The target was the OTU domain-containing protein from Cacopsylla melanoneura.

Target sequence: MHVKIDDTNLNVERVPIKADGACLFNMLSMAMFGNESQSIVVRSRIVRHVVENYNDYSNFIIRSHYAAQDENNNNCIEREIRETPLSSDEYHELMMKPYTFGTFVELSVASKIFQRRVYVFEKSGLSLACLMKLGEPQWPMIIAMFSGDRTKGHFDMLKPVLSAVYKVLGSLSLK

Starting binder sequence: MSEEDKKEIEDALRLVGVYFNRNGIPDDPKSEKLYEVFLKLQEYGKKIKRGEEIDEEEALRYLKELKELYKEVTQ

Here is the predicted structure of the unmutated complex.
Amino acid sequence: MHVKIDDTNLNVERVPIKADGACLFNMLSMAMFGNESQSIVVRSRIVRHVVENYNDYSNFIIRSHYAAQDENNNNCIEREIRETPLSSDEYHELMMKPYTFGTFVELSVASKIFQRRVYVFEKSGLSLACLMKLGEPQWPMIIAMFSGDRTKGHFDMLKPVLSAVYKVLGSLSLK
Amino acid sequence: MSEEDKKEIEDALRLVGVYFNRNGIPDDPKSEKLYEVFLKLQEYGKKIKRGEEIDEEEALRYLKELKELYKEVTQ
């Protein structure tokens, strides 16, 4: 399959990620360590950063965005902006549970603290559309595929396919 | 800066922040500009919470720009 990064088409293959509530952190573990075994450590590092810098993140941290909340009928954005954000302690307690879903907040933090250029693609008909790009262009790349509901979706990793024809494309610094 | 202005800044930051958390930051010029303006206003929002002095007119200009871009992106 192909993704478009800075007007360059890359050939990629899907690396399946364990589909549980930790899939964001499983994907990051796979991308950085070659397996999913560091998922809990990755989660801890991200959550610690958010808690230590909570004033930077509190505007994004709405209870209904995390899968541990079955009362997620609060999907109306107007209602969500009127609710008090999670406290730092509530966020920490909730997010340190093993299967609380990560959101784009946690992915943004991962890009920053691990210094990784993150691209997220979503299937759009026969192609993949860029949903977001995070971090500095010169940082080593992580490519993810997101599927499903924006609040409870799944992350898989995408890995560049290196062949004789695609060696030049696969070696791009990804500006 | 009035308490009403501080509340408007906080409310606008929450509105746009929640929008980004739900939708990501699409790879188009208006969404990228919205995110850029959001980050600038967020720095003012942090200073306001800390009681630091700010350029209030510039903060209110970013607030107006954020609201206008948000309307354009979400229409």

No binding measurements entered this work; every structure and effect described was a computed prediction.

## Mutant 1

G17->E + G24->E was predicted to worsen binding greatly relative to the starting design, which remained the working design. Binder G17, in helix 1, had lain at the edge of target N59 and F60, and G24, in the following loop, had grazed target F104 and M132. The mutant could not be placed reliably. Glutamate may have been too large or too charged for these largely nonpolar surroundings, but the mutations were not tested separately.

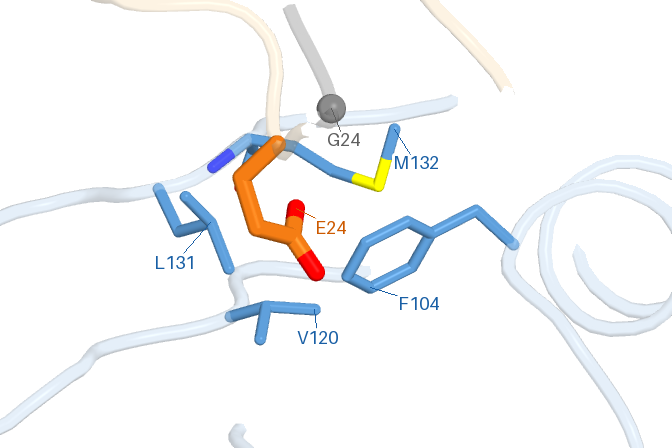
G24->E overlaid on the earlier pose near target F104, L131 and M132, with the old side chain gray, the new one orange and target residues blue. Each close-up shows one of several predicted models, with close polar atoms joined by dashes; the description keeps to bonds found in a majority of the models.

## Mutant 2

When F38->Y was made, predicted binding stayed about the same, and the mutation was not kept. Either ring, projecting from binder helix 2, packed against target F60, suggesting that the added hydroxyl was tolerated but contributed little. Contacts shifted along helix 1: binder V18 reached target I81, while binder N21 lost its hydrogen bond to target T103.

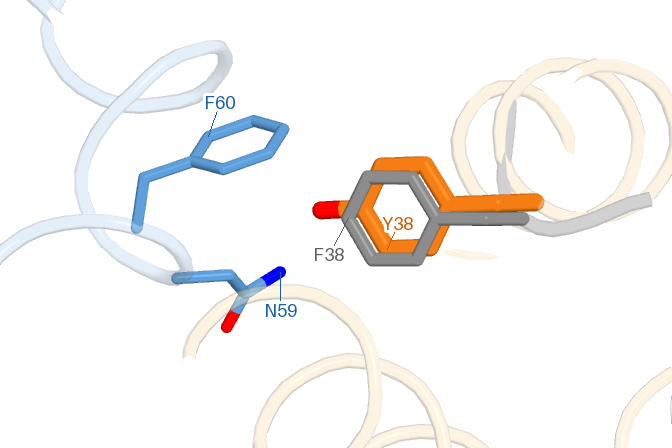
F38->Y beside target N59 and F60.

## Mutant 3

For R14->W, predicted binding deteriorated, and the working design was unchanged. From binder helix 1, R14 had packed against target I62, I81 and P85 and hydrogen-bonded to the backbone of target E80 and E83. No dependable pose emerged with tryptophan. Its rigid ring probably could not replace arginine's combination of a flexible, nonpolar stem and a hydrogen-bonding tip.

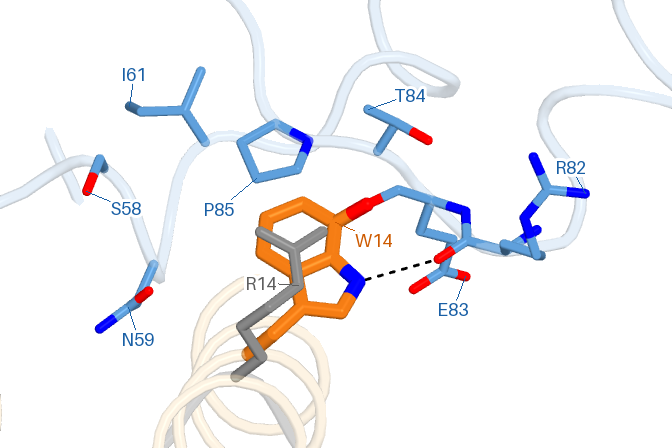
R14->W among target S58, N59, I61, E83 and P85.

## Mutant 4

D27->P + L39->Y was expected to strengthen binding, and this mutant became the working design. In the binder loop, D27 had packed and formed a salt bridge with target K133, whereas proline rested against C130 on the same target strand. Position 39, in helix 2, made no consistent contact as either leucine or tyrosine. The salt bridge therefore appeared dispensable, although the gain could not be assigned to either mutation alone.

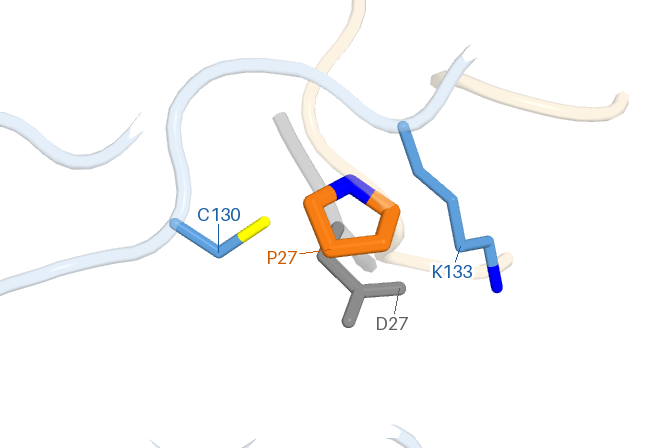
D27->P next to target C130 and K133.

## Mutant 5

I25->N tended to leave predicted binding alone and was not carried forward. Binder I25, in the loop, had packed on target M132 and formed a backbone-to-backbone hydrogen bond with target L131. Asparagine gave up the packing but preserved the bond, suggesting that the main chain mattered more here than the hydrophobic side chain.

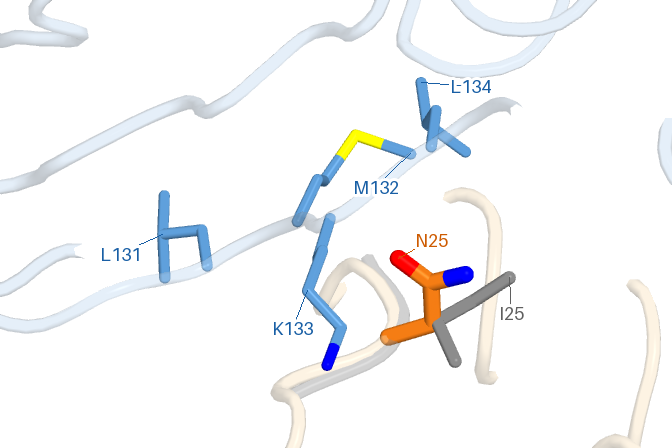
I25->N along target L131, M132 and K133.

## Mutant 6

With R22->A + P26->I in the binder, predicted binding went down, and the pair was discarded. Binder R22, in helix 1, had packed on target I77, formed a salt bridge with target E80 and hydrogen-bonded to the backbone of target N75; its own backbone bonded to target R150. Alanine only brushed target F104, and binder N23 also lost its backbone bond to R150. Loop position 26 stayed marginal to target L131. Losing the arginine was the likelier cause, even though binder R14 picked up a salt bridge to E80.

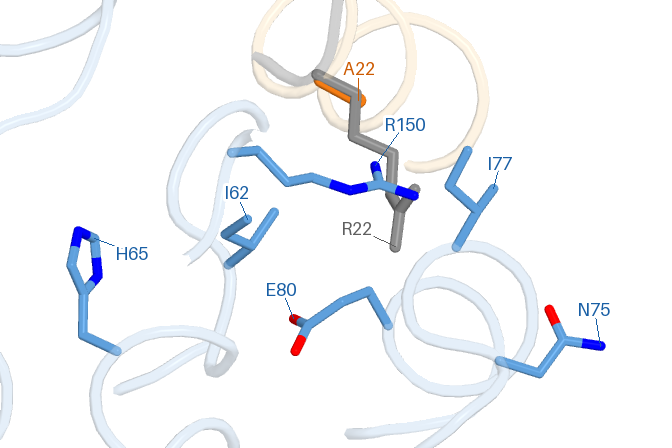
R22->A near target N75, I77, E80 and R150.

## Mutant 7

Relative to the working design, R22->M + Y70->D caused a large deterioration in predicted binding and was rejected. Its placement was too uncertain to assign contacts. Methionine retained length at binder position 22 but lacked the charge that had paired with target E80. Binder Y70, in helix 3, had only skimmed target I77, so aspartate there may instead have disturbed the binder's own packing.

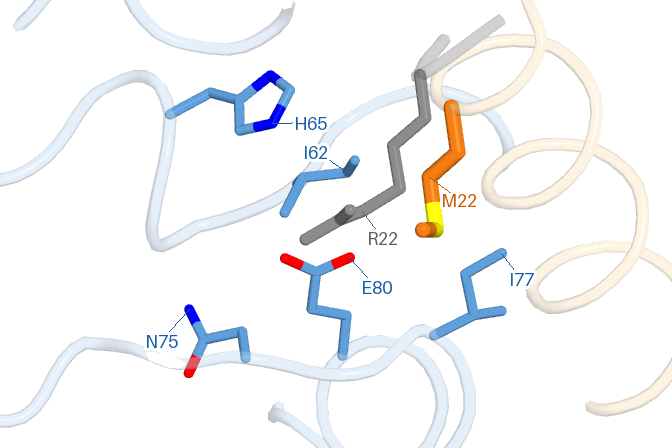
R22->M overlaid on the earlier pose near target N75, I77 and E80.

## Mutant 8

There was reason to expect much weaker binding from R14->P + I25->T, which was not retained. In the working design, binder R14 hydrogen-bonded to the backbone of target S58 and I61 and packed on target I81 and P85, while binder I25 lay against target L131 and M132. The mutant had no credible pose. Proline would remove the arginine's contacts and probably distort helix 1, making it the stronger suspect, since position 25 had accepted asparagine.

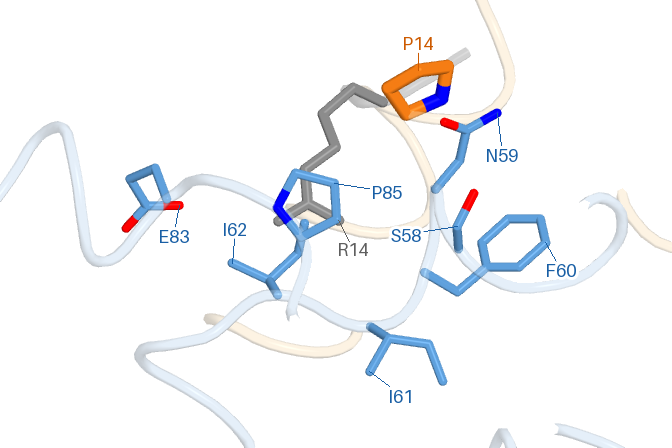
R14->P near target S58, I61, I62 and P85.

## Mutant 9

L15->N + N23->Q worsened predicted binding and was set aside. Both positions lay in binder helix 1. L15 had packed on target I81, a hydrophobic contact that the polar asparagine did not sustain. The backbone of N23 had bonded to target R150, which glutamine only grazed. Binder R22 also lost its salt bridge to target E80, and new contacts from binder V18 and N21 apparently did not compensate.

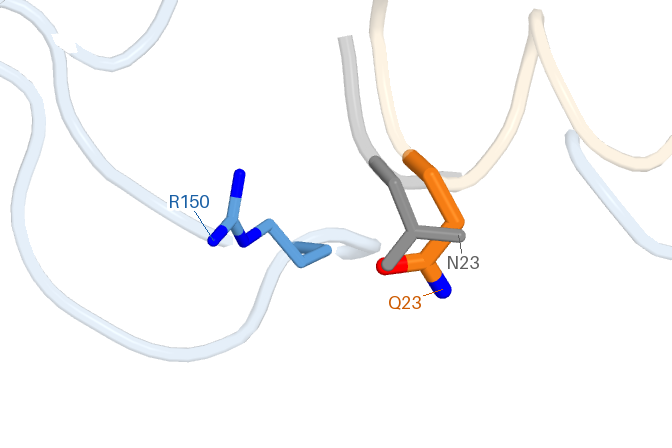
N23->Q beside target R150.

## Mutant 10

When L13->E + Q42->A was introduced, predicted binding fell, so the working design stood. Binder Q42, in helix 2, had hydrogen-bonded to target N59 and the backbone of target D56, which an alanine side chain cannot do. Binder L13, in helix 1, had made only glancing contact with N59. The mutant's pose was unreliable, and either the missing amide or the added charge could have been responsible.

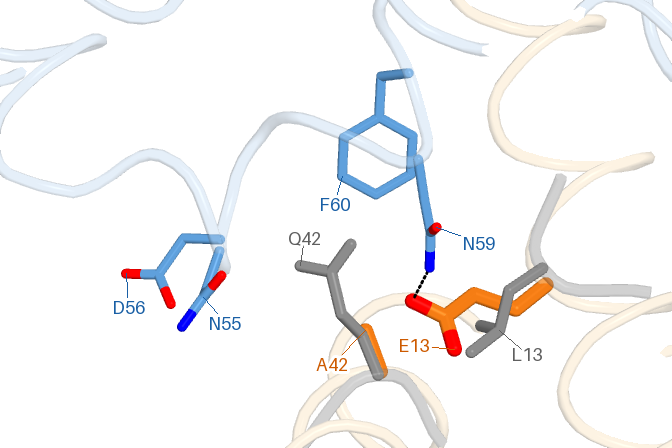
Q42->A and L13->E near target N55, D56, N59 and F60.

## Mutant 11

For L13->N + R22->S, predicted binding declined, and neither mutation was kept. Binder position 13 remained peripheral to target N59. Serine at position 22 lost the arginine's contacts with target N75, I77 and E80, leaving only faint contact with target H65 and R150. Binder L15 also came off target I81, and binder N23 lost its bond to R150. As with alanine and methionine, the result suggested a preference for a long, positive side chain, although each replacement had come with a second mutation.

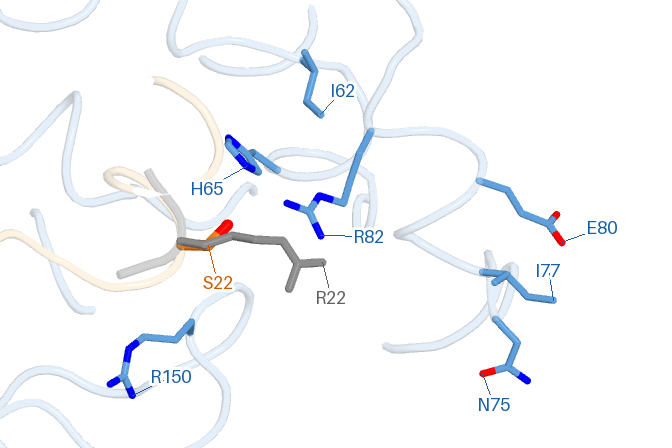
R22->S near target H65, N75, I77, E80 and R150.

## Mutant 12

P27->A was expected to make binding neither stronger nor weaker, and proline was retained. In the binder loop, proline had packed on target C130, while alanine packed on target M132 and K133. Binder I25 lost its contact with M132, and binder N23 its bond to target R150. This strand seemed to accept either compact, nonpolar residue, so proline's rigidity did not appear essential.

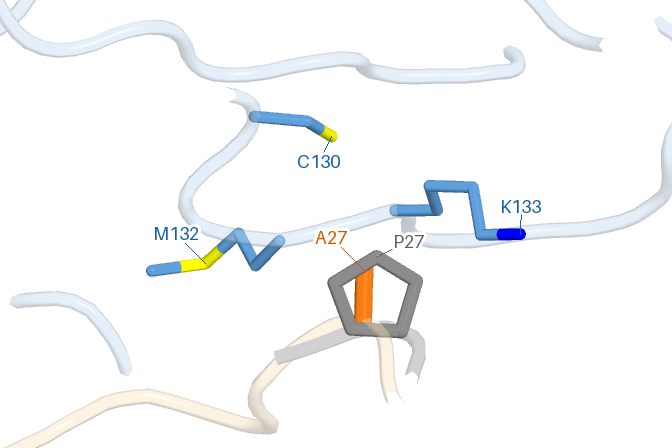
P27->A against target C130, M132 and K133.

## Mutant 13

Y35->I improved predicted binding and was adopted into the working design. Position 35, in binder helix 2, had little contact with target F60 before or after. However, binder Y39, one turn along, now packed on F60, and binder V18 gained a backbone-to-backbone hydrogen bond with target N59. The benefit was probably indirect, with the smaller side chain letting the helices settle against this patch.

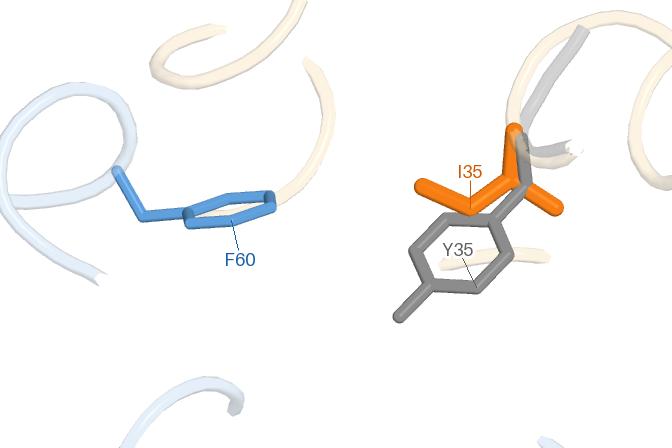
Y35->I near target F60.

## Mutant 14

With P27->M + E32->W, predicted binding dropped sharply, and the pair was rejected. Binder P27 had packed on target C130 and K133, and binder E32, in helix 2, had lain just within reach of K133. No trustworthy pose was obtained. Both replacements added bulk beside the target strand and may have crowded it, but their effects could not be separated.

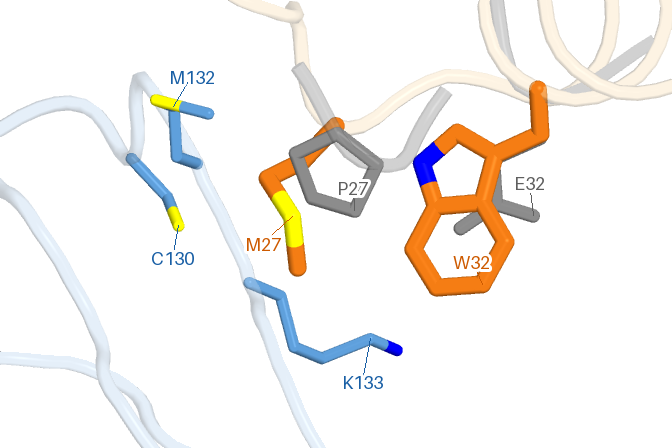
P27->M and E32->W overlaid on the earlier pose near target C130, M132 and K133.

## Mutant 15

Relative to the working design, I9->V + D28->N gave better predicted binding, and both mutations were carried forward. Neither binder position 9, in helix 1, nor position 28, in the loop, touched the target consistently before or after. Binder F38 gained packing on target N59, while binder R14 lost a bond to that residue's backbone. These small shifts did not explain the improvement.

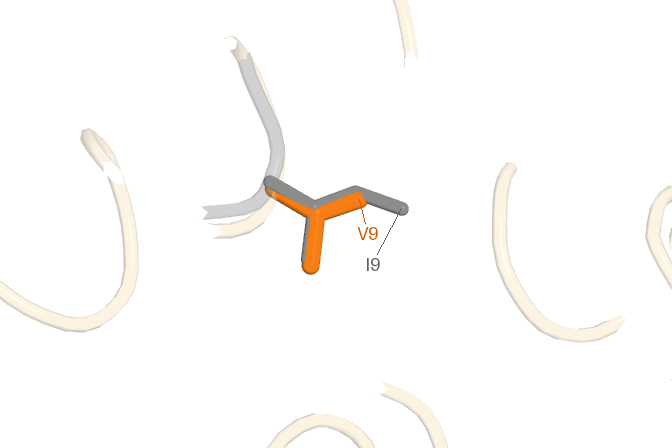
I9->V, with no target residue close enough to be drawn.

## Mutant 16

R14->Y + Y39->F was expected to make binding much weaker and was not kept. Binder R14 had bonded to the backbone of target S58 and I61, packed on target N59, I81 and P85, and formed a salt bridge with target E80. Tyrosine merely grazed N59. At binder position 39, phenylalanine largely lost the packing on target F60, and binder F38 and Q42 also shed contacts with N59. The loss of arginine plausibly contributed, as in the tryptophan mutant, but a role for the Y39 hydroxyl was not excluded.

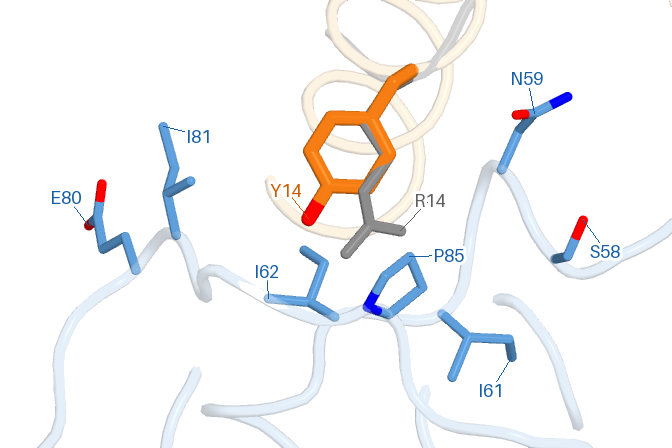
R14->Y among target S58, N59, I61, E80, I81 and P85.

## Mutant 17

V18->L + N21->W greatly worsened predicted binding, leaving the working design in place. In binder helix 1, V18 had packed on target I62 and bonded through its backbone to target N59. Binder N21 had bonded to the backbone of target F60 and packed on target V105. The mutant could not be positioned with confidence, perhaps because these closely fitted positions had no room for larger side chains.

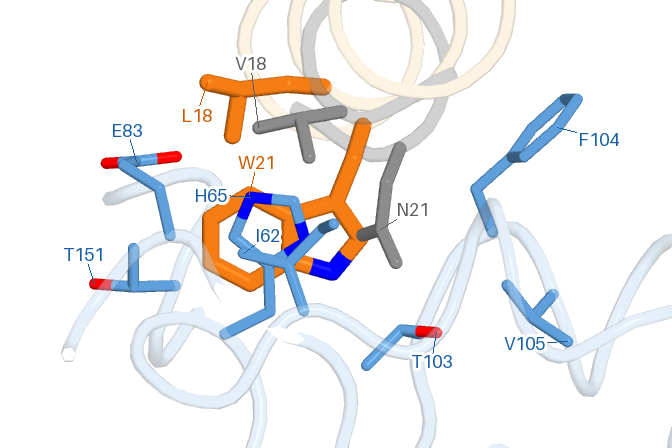
N21->W and V18->L near target I62, H65, T103, F104 and V105.

## The final design

The best design was mutant 15, carrying I9->V + D27->P + D28->N + Y35->I + L39->Y. It was predicted to bind far better than the starting design, and its interface was modelled with confidence.

Final binder sequence: MSEEDKKEVEDALRLVGVYFNRNGIPPNPKSEKLIEVFYKLQEYGKKIKRGEEIDEEEALRYLKELKELYKEVTQ

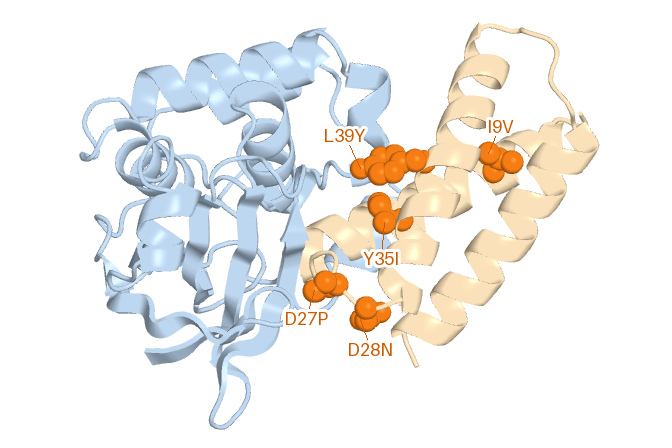
The whole final complex, with the target pale blue, the binder pale orange and side chains that differ from the start as orange spheres.

The predictions favored keeping helix 1 as the core of the interface. Arginine at binder position 14 had the clearest support, combining backbone bonds to target S58 and I61, packing on target I81 and P85, and a salt bridge to target E80. Arginine was also preferred at position 22, beside target I77. Mutants with paired changes suggested keeping hydrophobic L15 against target I81, compact V18 against target I62, and a small amide at position 21 to bond to the backbone of target F60.

Target F60 was best matched by aromatic side chains at binder positions 20, 38 and 39, with isoleucine preferred over tyrosine nearby at 35. The adjacent polar patch on the target, N55, D56 and N59, was met by binder Q42 and K46, though K46 was never varied. In the loop, the predictions favored a backbone bond from binder position 25 to target L131 and a compact, nonpolar residue at 27. They argued against replacing either arginine and, less specifically because the mutations came in pairs, against acidic residues at binder positions 17 and 24 or added bulk at 18, 21, 27 and 32.